# Substitutions at the interface of a nanobody designed against ClpS

ClpS is a bacterial adapter protein that delivers substrates to the ATP-dependent Clp protease. The binder considered here is a nanobody (VHH), and both chains are numbered sequentially as shown, without an antibody numbering scheme.

Target sequence: MSSCTSCEVKDQTNTAQLPEWGKRYKVILLNDDVTTMDFVVMILLDVFLKSFDDAVELMFQIHYEGMGIAGVYVKEIAEAKQEQVRQLAAAAGFPLRCTLMQE

Starting nanobody: QVQLVESGGGLVQAGGSLRLSCAASGFTKSLYSEAWYRQAPGKEREWVAAILSPGSTTRYADSVKGRFTISRDNAKNTVYLQMNSLKPEDTAVYYCNVKFKTEDGTRQKYWGQGTQVTVSA

Predicted starting complex, target first:
């Protein structure tokens, strides 16, 4: 365990016999009437590491279609992304919702 | 007919500063993004900095954080990129980009012609 410094490593993620560990979840951002467009772009840049152009396009999808998929990850990472969004939105005073849906 | 005119490029020694300007003319109502991109020889174009509306939030690529500042003068309809502590790797053609939405909801973007920045060692 010479380098376990920050996050749990799921070193069995390559085994095909662990479907729960390999299941992927969509991380979904929901539109609301309070959260500003620039905050949504900021989330997409900082949490989901989108390119600037992709972040802007996805922000508009969320705004006009009511929701958008910010990324698809294994469960533990999807939950971490959801929590990051919750913390950032709360700190900024926005009601931005982030939900998970199994792919 | 939106027109974007960049200016302020040139040759500067490493450690120096330049200020780029992007003057917009035509219709700019409903802008949601004003940005600078750059393209070095043999490289793909990369995003550098942006101002996002409505909150006028600024964002920067990691490679320029702390050295570059994007700003806007609304009276002149002009966006600036103040570039400090320039490095040879900042050498590129710098492009101004605006993104806006028309009244019918169509999303449009326009590019300037670019201005050359060359940073010598």
């Amino acid at each position: 365990m010479s380098s376990c410094t920050s996050c749990e490593v799921k070193d069995q993620t390559n085994t095909a016999q662990l479907p729960e560990w390999g299941k992927r979840y969509k991380v979904i951002l929901l539109n609301d009437d309070v959260t500003t467009m620039d905050f949504v772009v900021m989330i997409l840049l900082d949490v989901f590491l989108k390119s600037f152009d992709d972040a802007v396009e996805l922000m508009f999808q969320i705004h006009y279609e009511g929701m958008g998929i910010a990324g698809v990850y294994v469960k533990e990472i999807a939950e971490a992304k959801q929590e990051q969004v919750r913390q950032l939105a709360a700190a900024a005073g926005f009601p931005l919702r982030c939900t998970l849906m199994q792919e | 007919q939106v027109q974007l005119v960049e200016s302020g490029g040139g040759l500067v020694q490493a450690g120096g500063s330049l200020r780029l300007s992007c003057a917009a003319s035509g219709f700019t109502k409903s802008l949601y993004s004003e940005a600078w991109y750059r393209q070095a020889p043999g490289k793909e174009r990369e995003w550098v900095a942006a101002i996002l509306s409505p909150g006028s939030t600024t964002r920067y690529a990691d490679s320029v954080k702390g050295r570059f500042t994007i700003s806007r003068d609304n009276a002149k309809n002009t966006v600036y990129l103040q570039m400090n502590s320039l490095k040879p790797e900042d050498t590129a053609v710098y492009y101004c980009n605006v993104k806006f939405k028309t009244e019918d909801g169509t999303r449009q973007k326009y590019w300037g012609q670019g201005t050359q920045v060359t940073v010598s060692a």

The site is mostly helical. It combines the nonpolar or aromatic target residues M37, V41, M42, L45, F52, V56, M59, F60 and Y64 with the acidic D38, D46, D53 and E57, and includes T36 in a loop. The starting nanobody meets it with all three CDRs and with framework residues Y37 and W47.

All structures and effects below come from a structure prediction model, so real binding may differ. Each variant is built on, and compared with, the best design so far.

## T57R and R59W

With T57R and R59W together in CDR2, predicted binding is reduced. In the starting design, binder T57 hydrogen-bonds to target D38, while binder R59 lies along target M42 and L45 and forms a salt bridge with D46. The variant cannot be placed reliably, so its contacts are unknown. Two bulkier side chains may crowd this edge, but neither can be blamed individually.

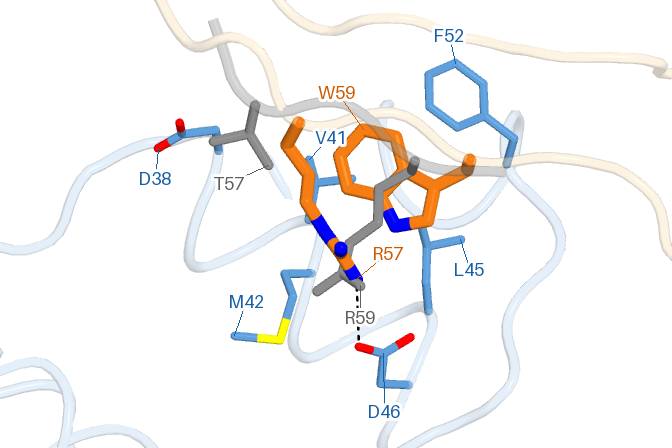
R59W and T57R near target D38, M42, L45 and D46, with old side chains in gray, new ones in orange and target residues in blue. Each close-up shows one of several predicted models, with close polar atoms joined by dashes; the description keeps to bonds found in a majority of the models.

## T57I and K99W

Combining T57I with K99W in CDR3 leaves predicted binding essentially unchanged. Binder I57 still touches target D38 but has no hydroxyl for the hydrogen bond. Binder W99 gives up the lysine's salt bridge to target D53 and rests against V56, E57 and F60, while binder K109 takes over the pairing with D53. Gains and losses may cancel, and the starting design is retained.

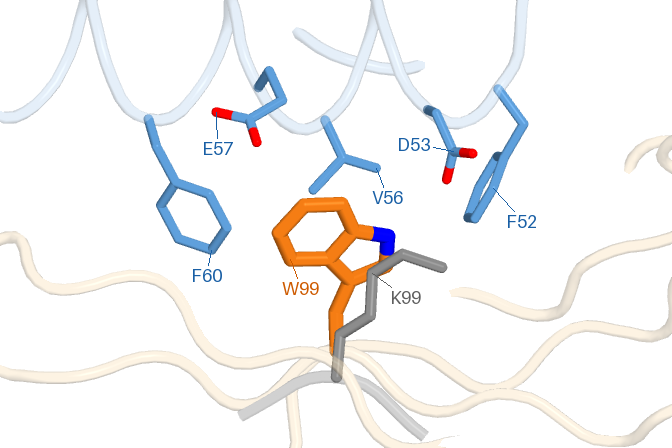
K99W beside target F52, D53, V56, E57 and F60.

## L52K

The CDR2 substitution L52K is expected to hurt severely. Binder L52 sits against target D38, V41 and F52, and with lysine there the model finds no dependable binding mode. Despite the nearby aspartate, the surroundings are largely nonpolar, and burying a charge against V41 and F52 is probably costly.

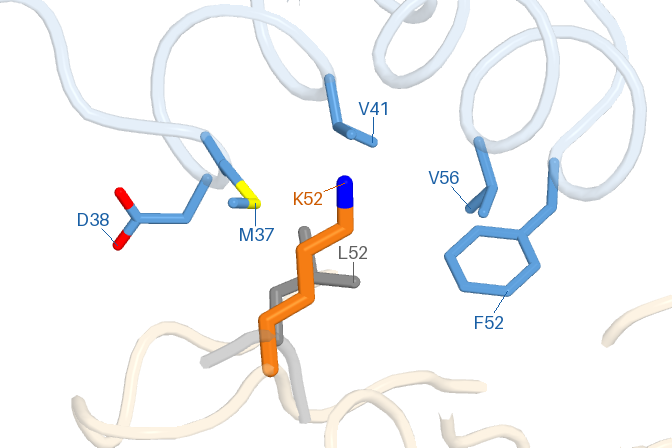
L52K among target M37, D38, V41, F52 and V56, with the variant superimposed on the earlier design's pose.

## P54G and R59G

A variant carrying P54G and R59G is predicted to bind much worse. Binder P54 only grazes target M37 and D38, whereas binder R59 supplies both nonpolar contact and the salt bridge to target D46. No trustworthy complex emerges. Glycine removes the side chain at 59, and the two glycines may also loosen CDR2.

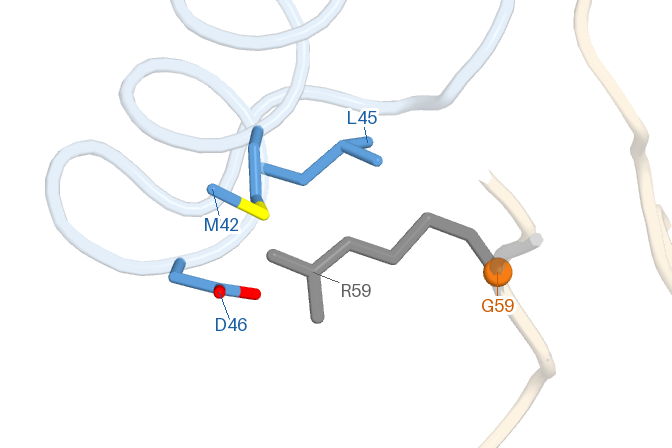
R59G near target M42, L45 and D46, with the variant overlaid on the earlier design's pose.

## P54S and R59L

Predicted affinity is about the same with P54S and R59L. Binder S54 makes no lasting contact, and binder L59 loses the salt bridge but lies against target D38, V41 and M42. The nanobody settles differently: its Y32 gains a hydrogen bond to target E57, and its L52 leaves target D38 and V41. Nonpolar contact from position 59 may compensate for the lost charge, though the movement complicates that reading. Neither substitution is kept.

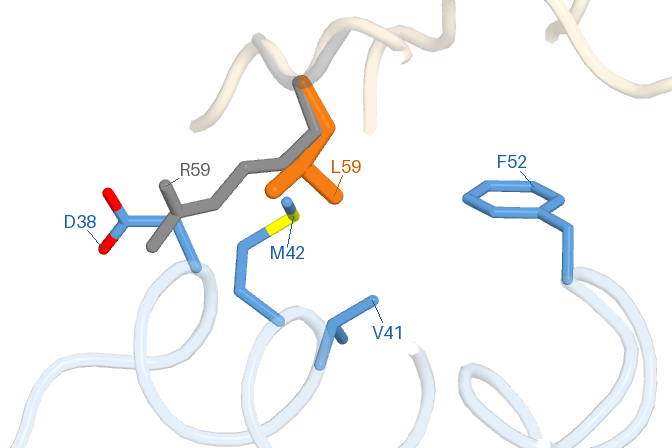
R59L with target D38, V41, M42 and F52, the old binder being superimposed on the new pose.

## Y32F and R107S

Y32F in CDR1, together with R107S in CDR3, is expected to help greatly. Binder Y32 touches target V56 and F60, but F32 reaches into the patch formed by M37, D38, V41, V56 and M59. Binder S107 keeps the arginine's contact with target F60 while losing its salt bridge to E57, and binder K101 gains contact with target M37.

Removing the tyrosine hydroxyl plausibly lets the ring enter a nonpolar space without burying a polar group. The smaller residue at 107 may also contribute, since the two effects are not separated. Both substitutions enter the best design so far.

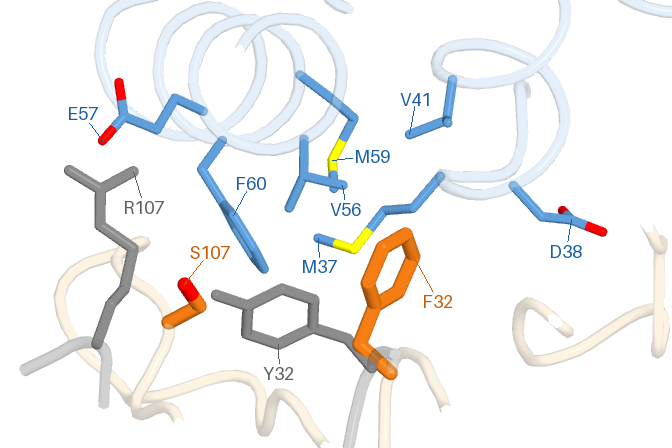
Y32F and R107S with target M37, D38, V41, V56, E57, M59 and F60.

## R59L and T106Q

On this new background, R59L with T106Q has little effect on predicted binding. Binder L59 preserves the contacts with target M42 and L45 without pairing with D46, which again suggests that the salt bridge is dispensable. Binder T106 only brushes target F60, and Q106 finds no regular partner. The pair is not carried forward.

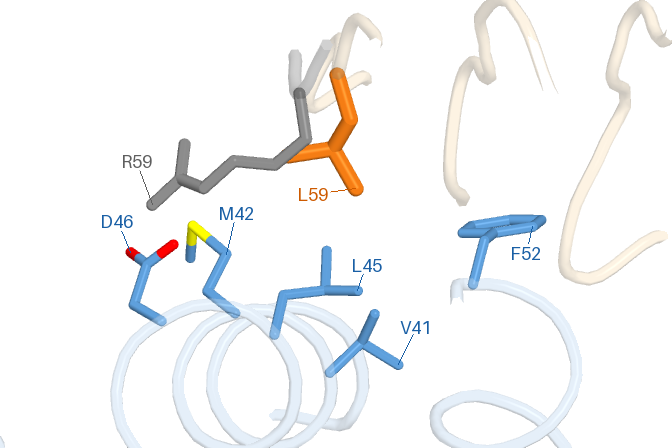
R59L near target V41, M42, L45, D46 and F52.

## L52I

L52I is computed to be roughly neutral. Binder I52 meets the same target residues as leucine, D38, V41 and F52, and binder P54 and T57 add contacts with target T36 and D38, respectively. Set beside L52K, this suggests that nonpolar character matters more here than the exact branching. Leucine stays.

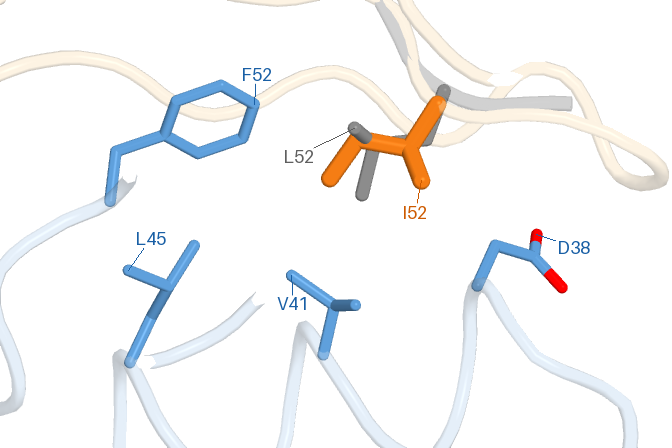
L52I beside target D38, V41, L45 and F52.

## P54R and S107A

Predicted binding is about unchanged by P54R and S107A. Binder R54 forms no persistent contact, even though the proline it replaces is near target D38. Binder A107 touches target F60 as serine does, so the hydroxyl seems unnecessary. A new hydrogen bond from binder S56 to target D38 brings no evident net gain, and the variant is set aside.

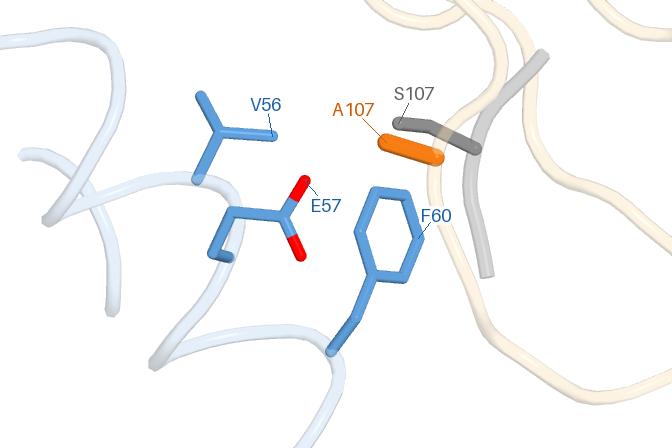
S107A near target V56, E57 and F60.

## A35L and S53A

Together, A35L in CDR1 and S53A in CDR2 are computed to be strongly unfavorable. Binder A35 is in marginal contact with target F52, as is binder S53 with target D38, and the variant's placement is too uncertain to interpret. Leucine may not fit beside F52, or the serine may support the loop's shape; the contacts do not decide between these.

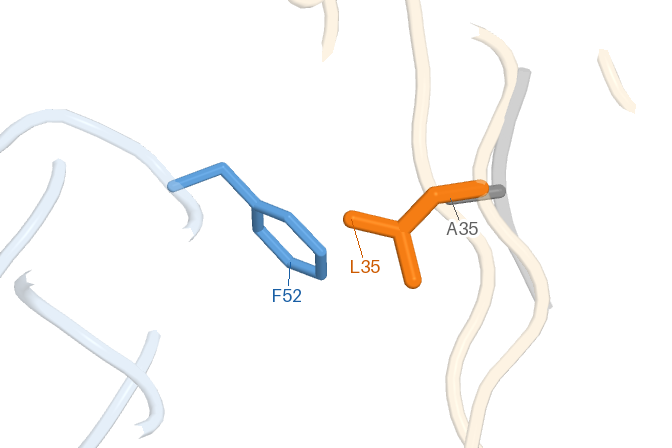
A35L next to target F52, with the variant overlaid on the earlier design's pose.

## F32V and T57N

The variant with F32V and T57N is predicted to bind about as well as the best design so far. Binder V32 touches target M37 and F60, covering less of the patch than phenylalanine. Binder N57 keeps the hydrogen bond to target D38 and reaches M42, while binder S53 gains a backbone-to-backbone hydrogen bond with D38. These additions may offset the smaller side chain, so valine alone cannot be assumed equivalent. F32 and T57 remain.

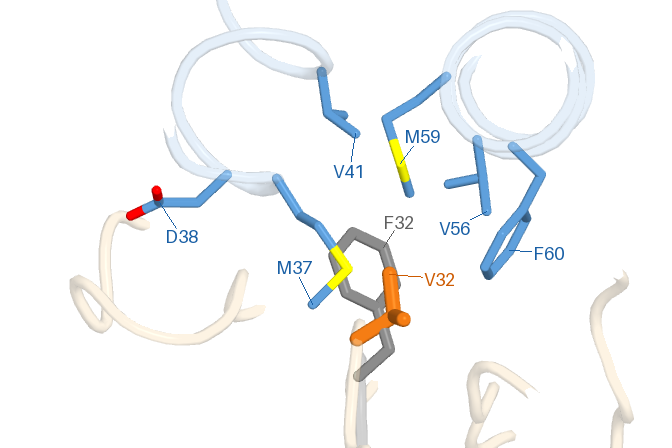
F32V with target M37, D38, V41, V56, M59 and F60.

## F32K

Predicted affinity is much lower with F32K. Binder K32 abandons the patch that phenylalanine fills and only skims target F60. The nanobody reorients, bringing its L31 against target M37, F60 and H63, while its L52 loses target F52 and its R59 loses L45 and D46. The patch apparently resists a charged group, and the disruption spreads to CDR2.

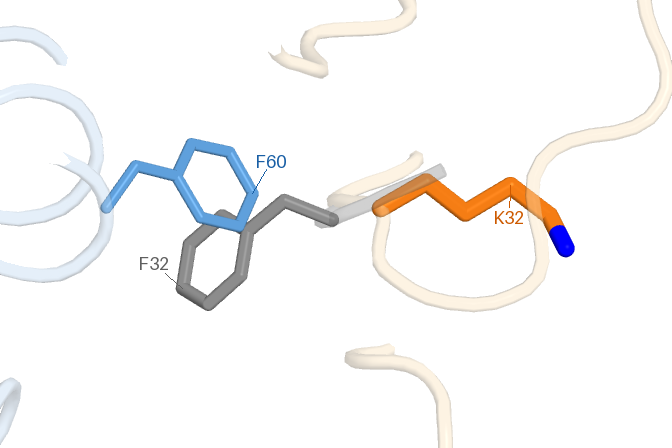
F32K near target F60, with the old binder superimposed on the new pose.

## S33I

S33I, in CDR1, is expected to hurt considerably. Binder S33 makes only faint contact with target F52, whereas I33 lies against V56 and M59. The complex rearranges, however, and binder F32 loses target M37, V41 and V56. The isoleucine seems to compete with its neighbor for the same surface, showing how added nonpolar bulk can displace a more useful contact.

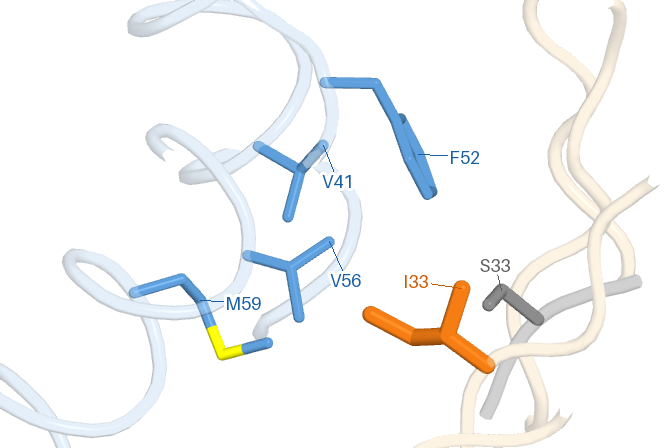
S33I with target V41, F52, V56 and M59.

## S33K and S107Y

With S33K and S107Y, predicted binding is sharply reduced. Both replace small binder serines, one near target F52 and the other against F60, and the model offers no credible arrangement for the complex. Crowding at 33 would agree with the S33I result, but the tyrosine's share of the loss is unknown.

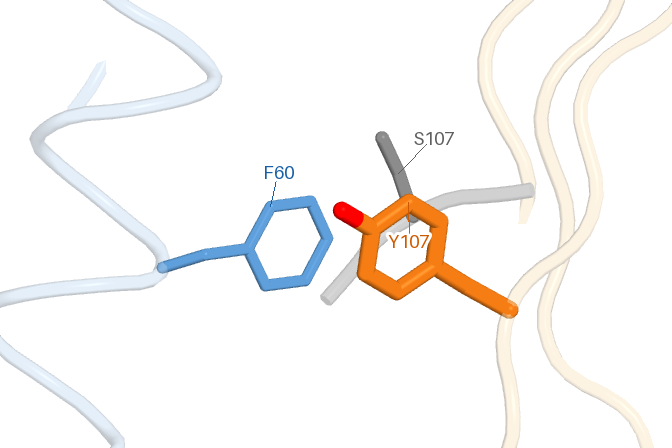
S107Y beside target F60, with the variant overlaid on the earlier design's pose.

## K101D

The CDR3 substitution K101D improves predicted binding. Binder K101 lies against target M37 and F60 without forming a salt bridge. D101 keeps the F60 contact, and also touches and hydrogen-bonds to target Y64, while binder T57 adds contact with target D38. A short carboxylate is well suited to accept a bond from the tyrosine hydroxyl, which may explain why an acid helps at an already acidic site. K101D joins the best design so far.

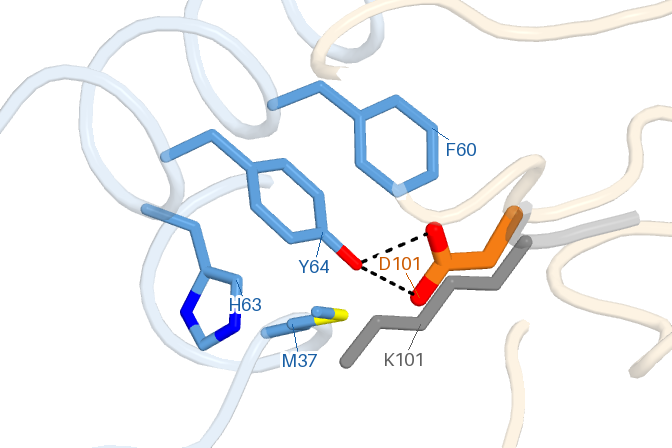
K101D with target M37, F60, H63 and Y64.

## G55S and K99W

Adding G55S in CDR2 and K99W in CDR3 gives a design that is predicted to bind better. Binder G55 has only a glancing contact with target D38, but S55 hydrogen-bonds to it through both backbone and side chain, and binder S53 gains a backbone-to-backbone bond with the same residue. Binder W99 spreads over target F52, D53, V56, E57 and F60, with binder K109 again inheriting the salt bridge to D53.

The indole's broad face and the added bonds are both plausible contributors. K99W brings no net gain alongside T57I on the starting design, so it cannot be credited alone. Both substitutions are carried forward.

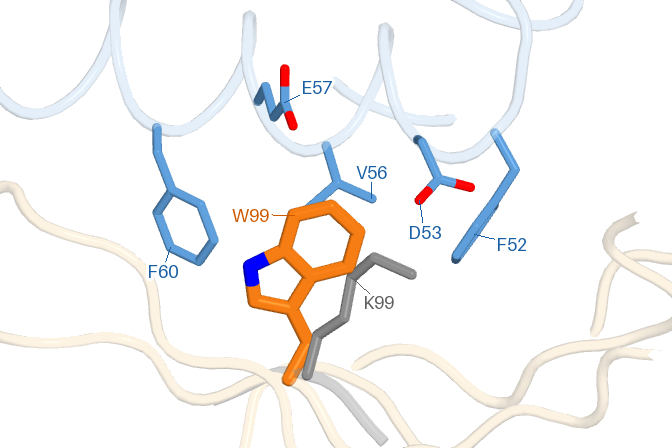
K99W against target F52, D53, V56, E57 and F60.

## T106S

T106S makes no appreciable difference to predicted affinity. Neither threonine nor serine at this binder position engages the target consistently. The backbone bond between binder S53 and target D38 disappears without an evident penalty, and T106 is retained.

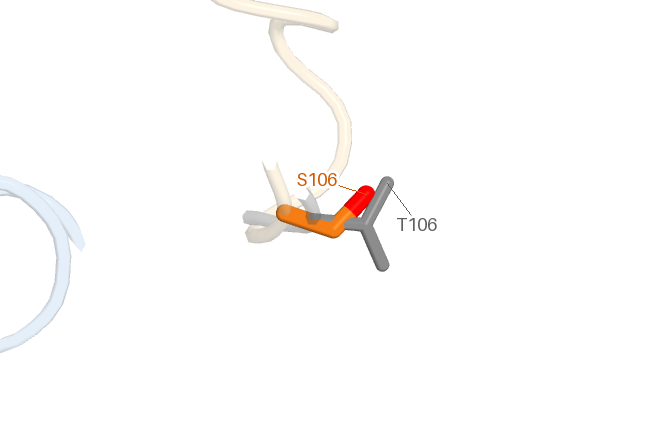
T106S, with no target residue close enough to be drawn.

## E34Y and T57I

E34Y in CDR1, combined with T57I, is computed to be unfavorable. Binder position 34 stays clear of the target with either residue. Binder I57 trades the hydrogen bond to target D38 for packing against D38 and M42, while binder S53 loses its backbone bond to D38 and binder P54 leaves target T36. Weaker anchoring of CDR2 is a possible cause, but T57I is tolerated alongside K99W on the starting design, so the background or an indirect effect of E34Y may matter.

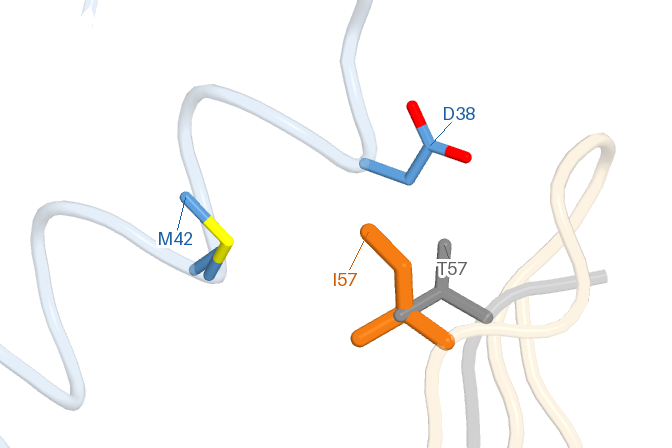
T57I beside target D38 and M42.

## The resulting design

The best design overall carries Y32F, G55S, K99W, K101D and R107S. It is predicted to bind much better than the starting nanobody, and its interface is modelled with confidence.

Final nanobody: QVQLVESGGGLVQAGGSLRLSCAASGFTKSLFSEAWYRQAPGKEREWVAAILSPSSTTRYADSVKGRFTISRDNAKNTVYLQMNSLKPEDTAVYYCNVWFDTEDGTSQKYWGQGTQVTVSA

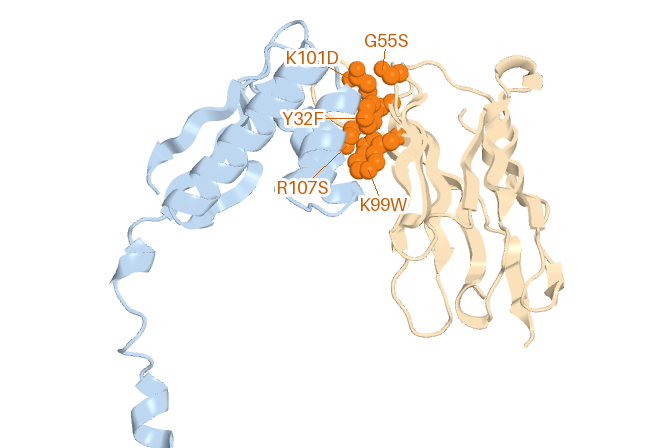
The whole final complex, with the target in pale blue, the binder in pale orange and side chains that differ from the start as orange spheres.

## What ClpS favors in a binder

The predictions favor nonpolar side chains at the center of the interface. Binder position 32 suits phenylalanine, which covers target M37, V41, V56, M59 and F60, and position 52 suits leucine or isoleucine against target V41 and F52. Binder W47 and A50 also meet target F52, and tryptophan at 99, in combination with S55, extends the covered surface toward F60.

Around this core, the favored design makes specific polar contacts. Binder S53, S55 and T57 hydrogen-bond to target D38, binder Y37 and K109 engage target D53, and binder D101 and the backbone of T102 bond to target Y64. Binder position 59 accepts arginine or leucine near target L45, and serine or alanine suffices at 107. The salt bridges to target D46 and E57 appear dispensable, and binder positions 54 and 106 offer little gain among the residues tried.

The clearest things to avoid are lysine at binder position 32 or 52 and added bulk at 33. Leucine at 35, alanine at 53, glycine at 54 or 59, arginine at 57, tryptophan at 59, tyrosine at 34 and tyrosine at 107 also warrant caution, although each appears only in a pair with reduced predicted binding.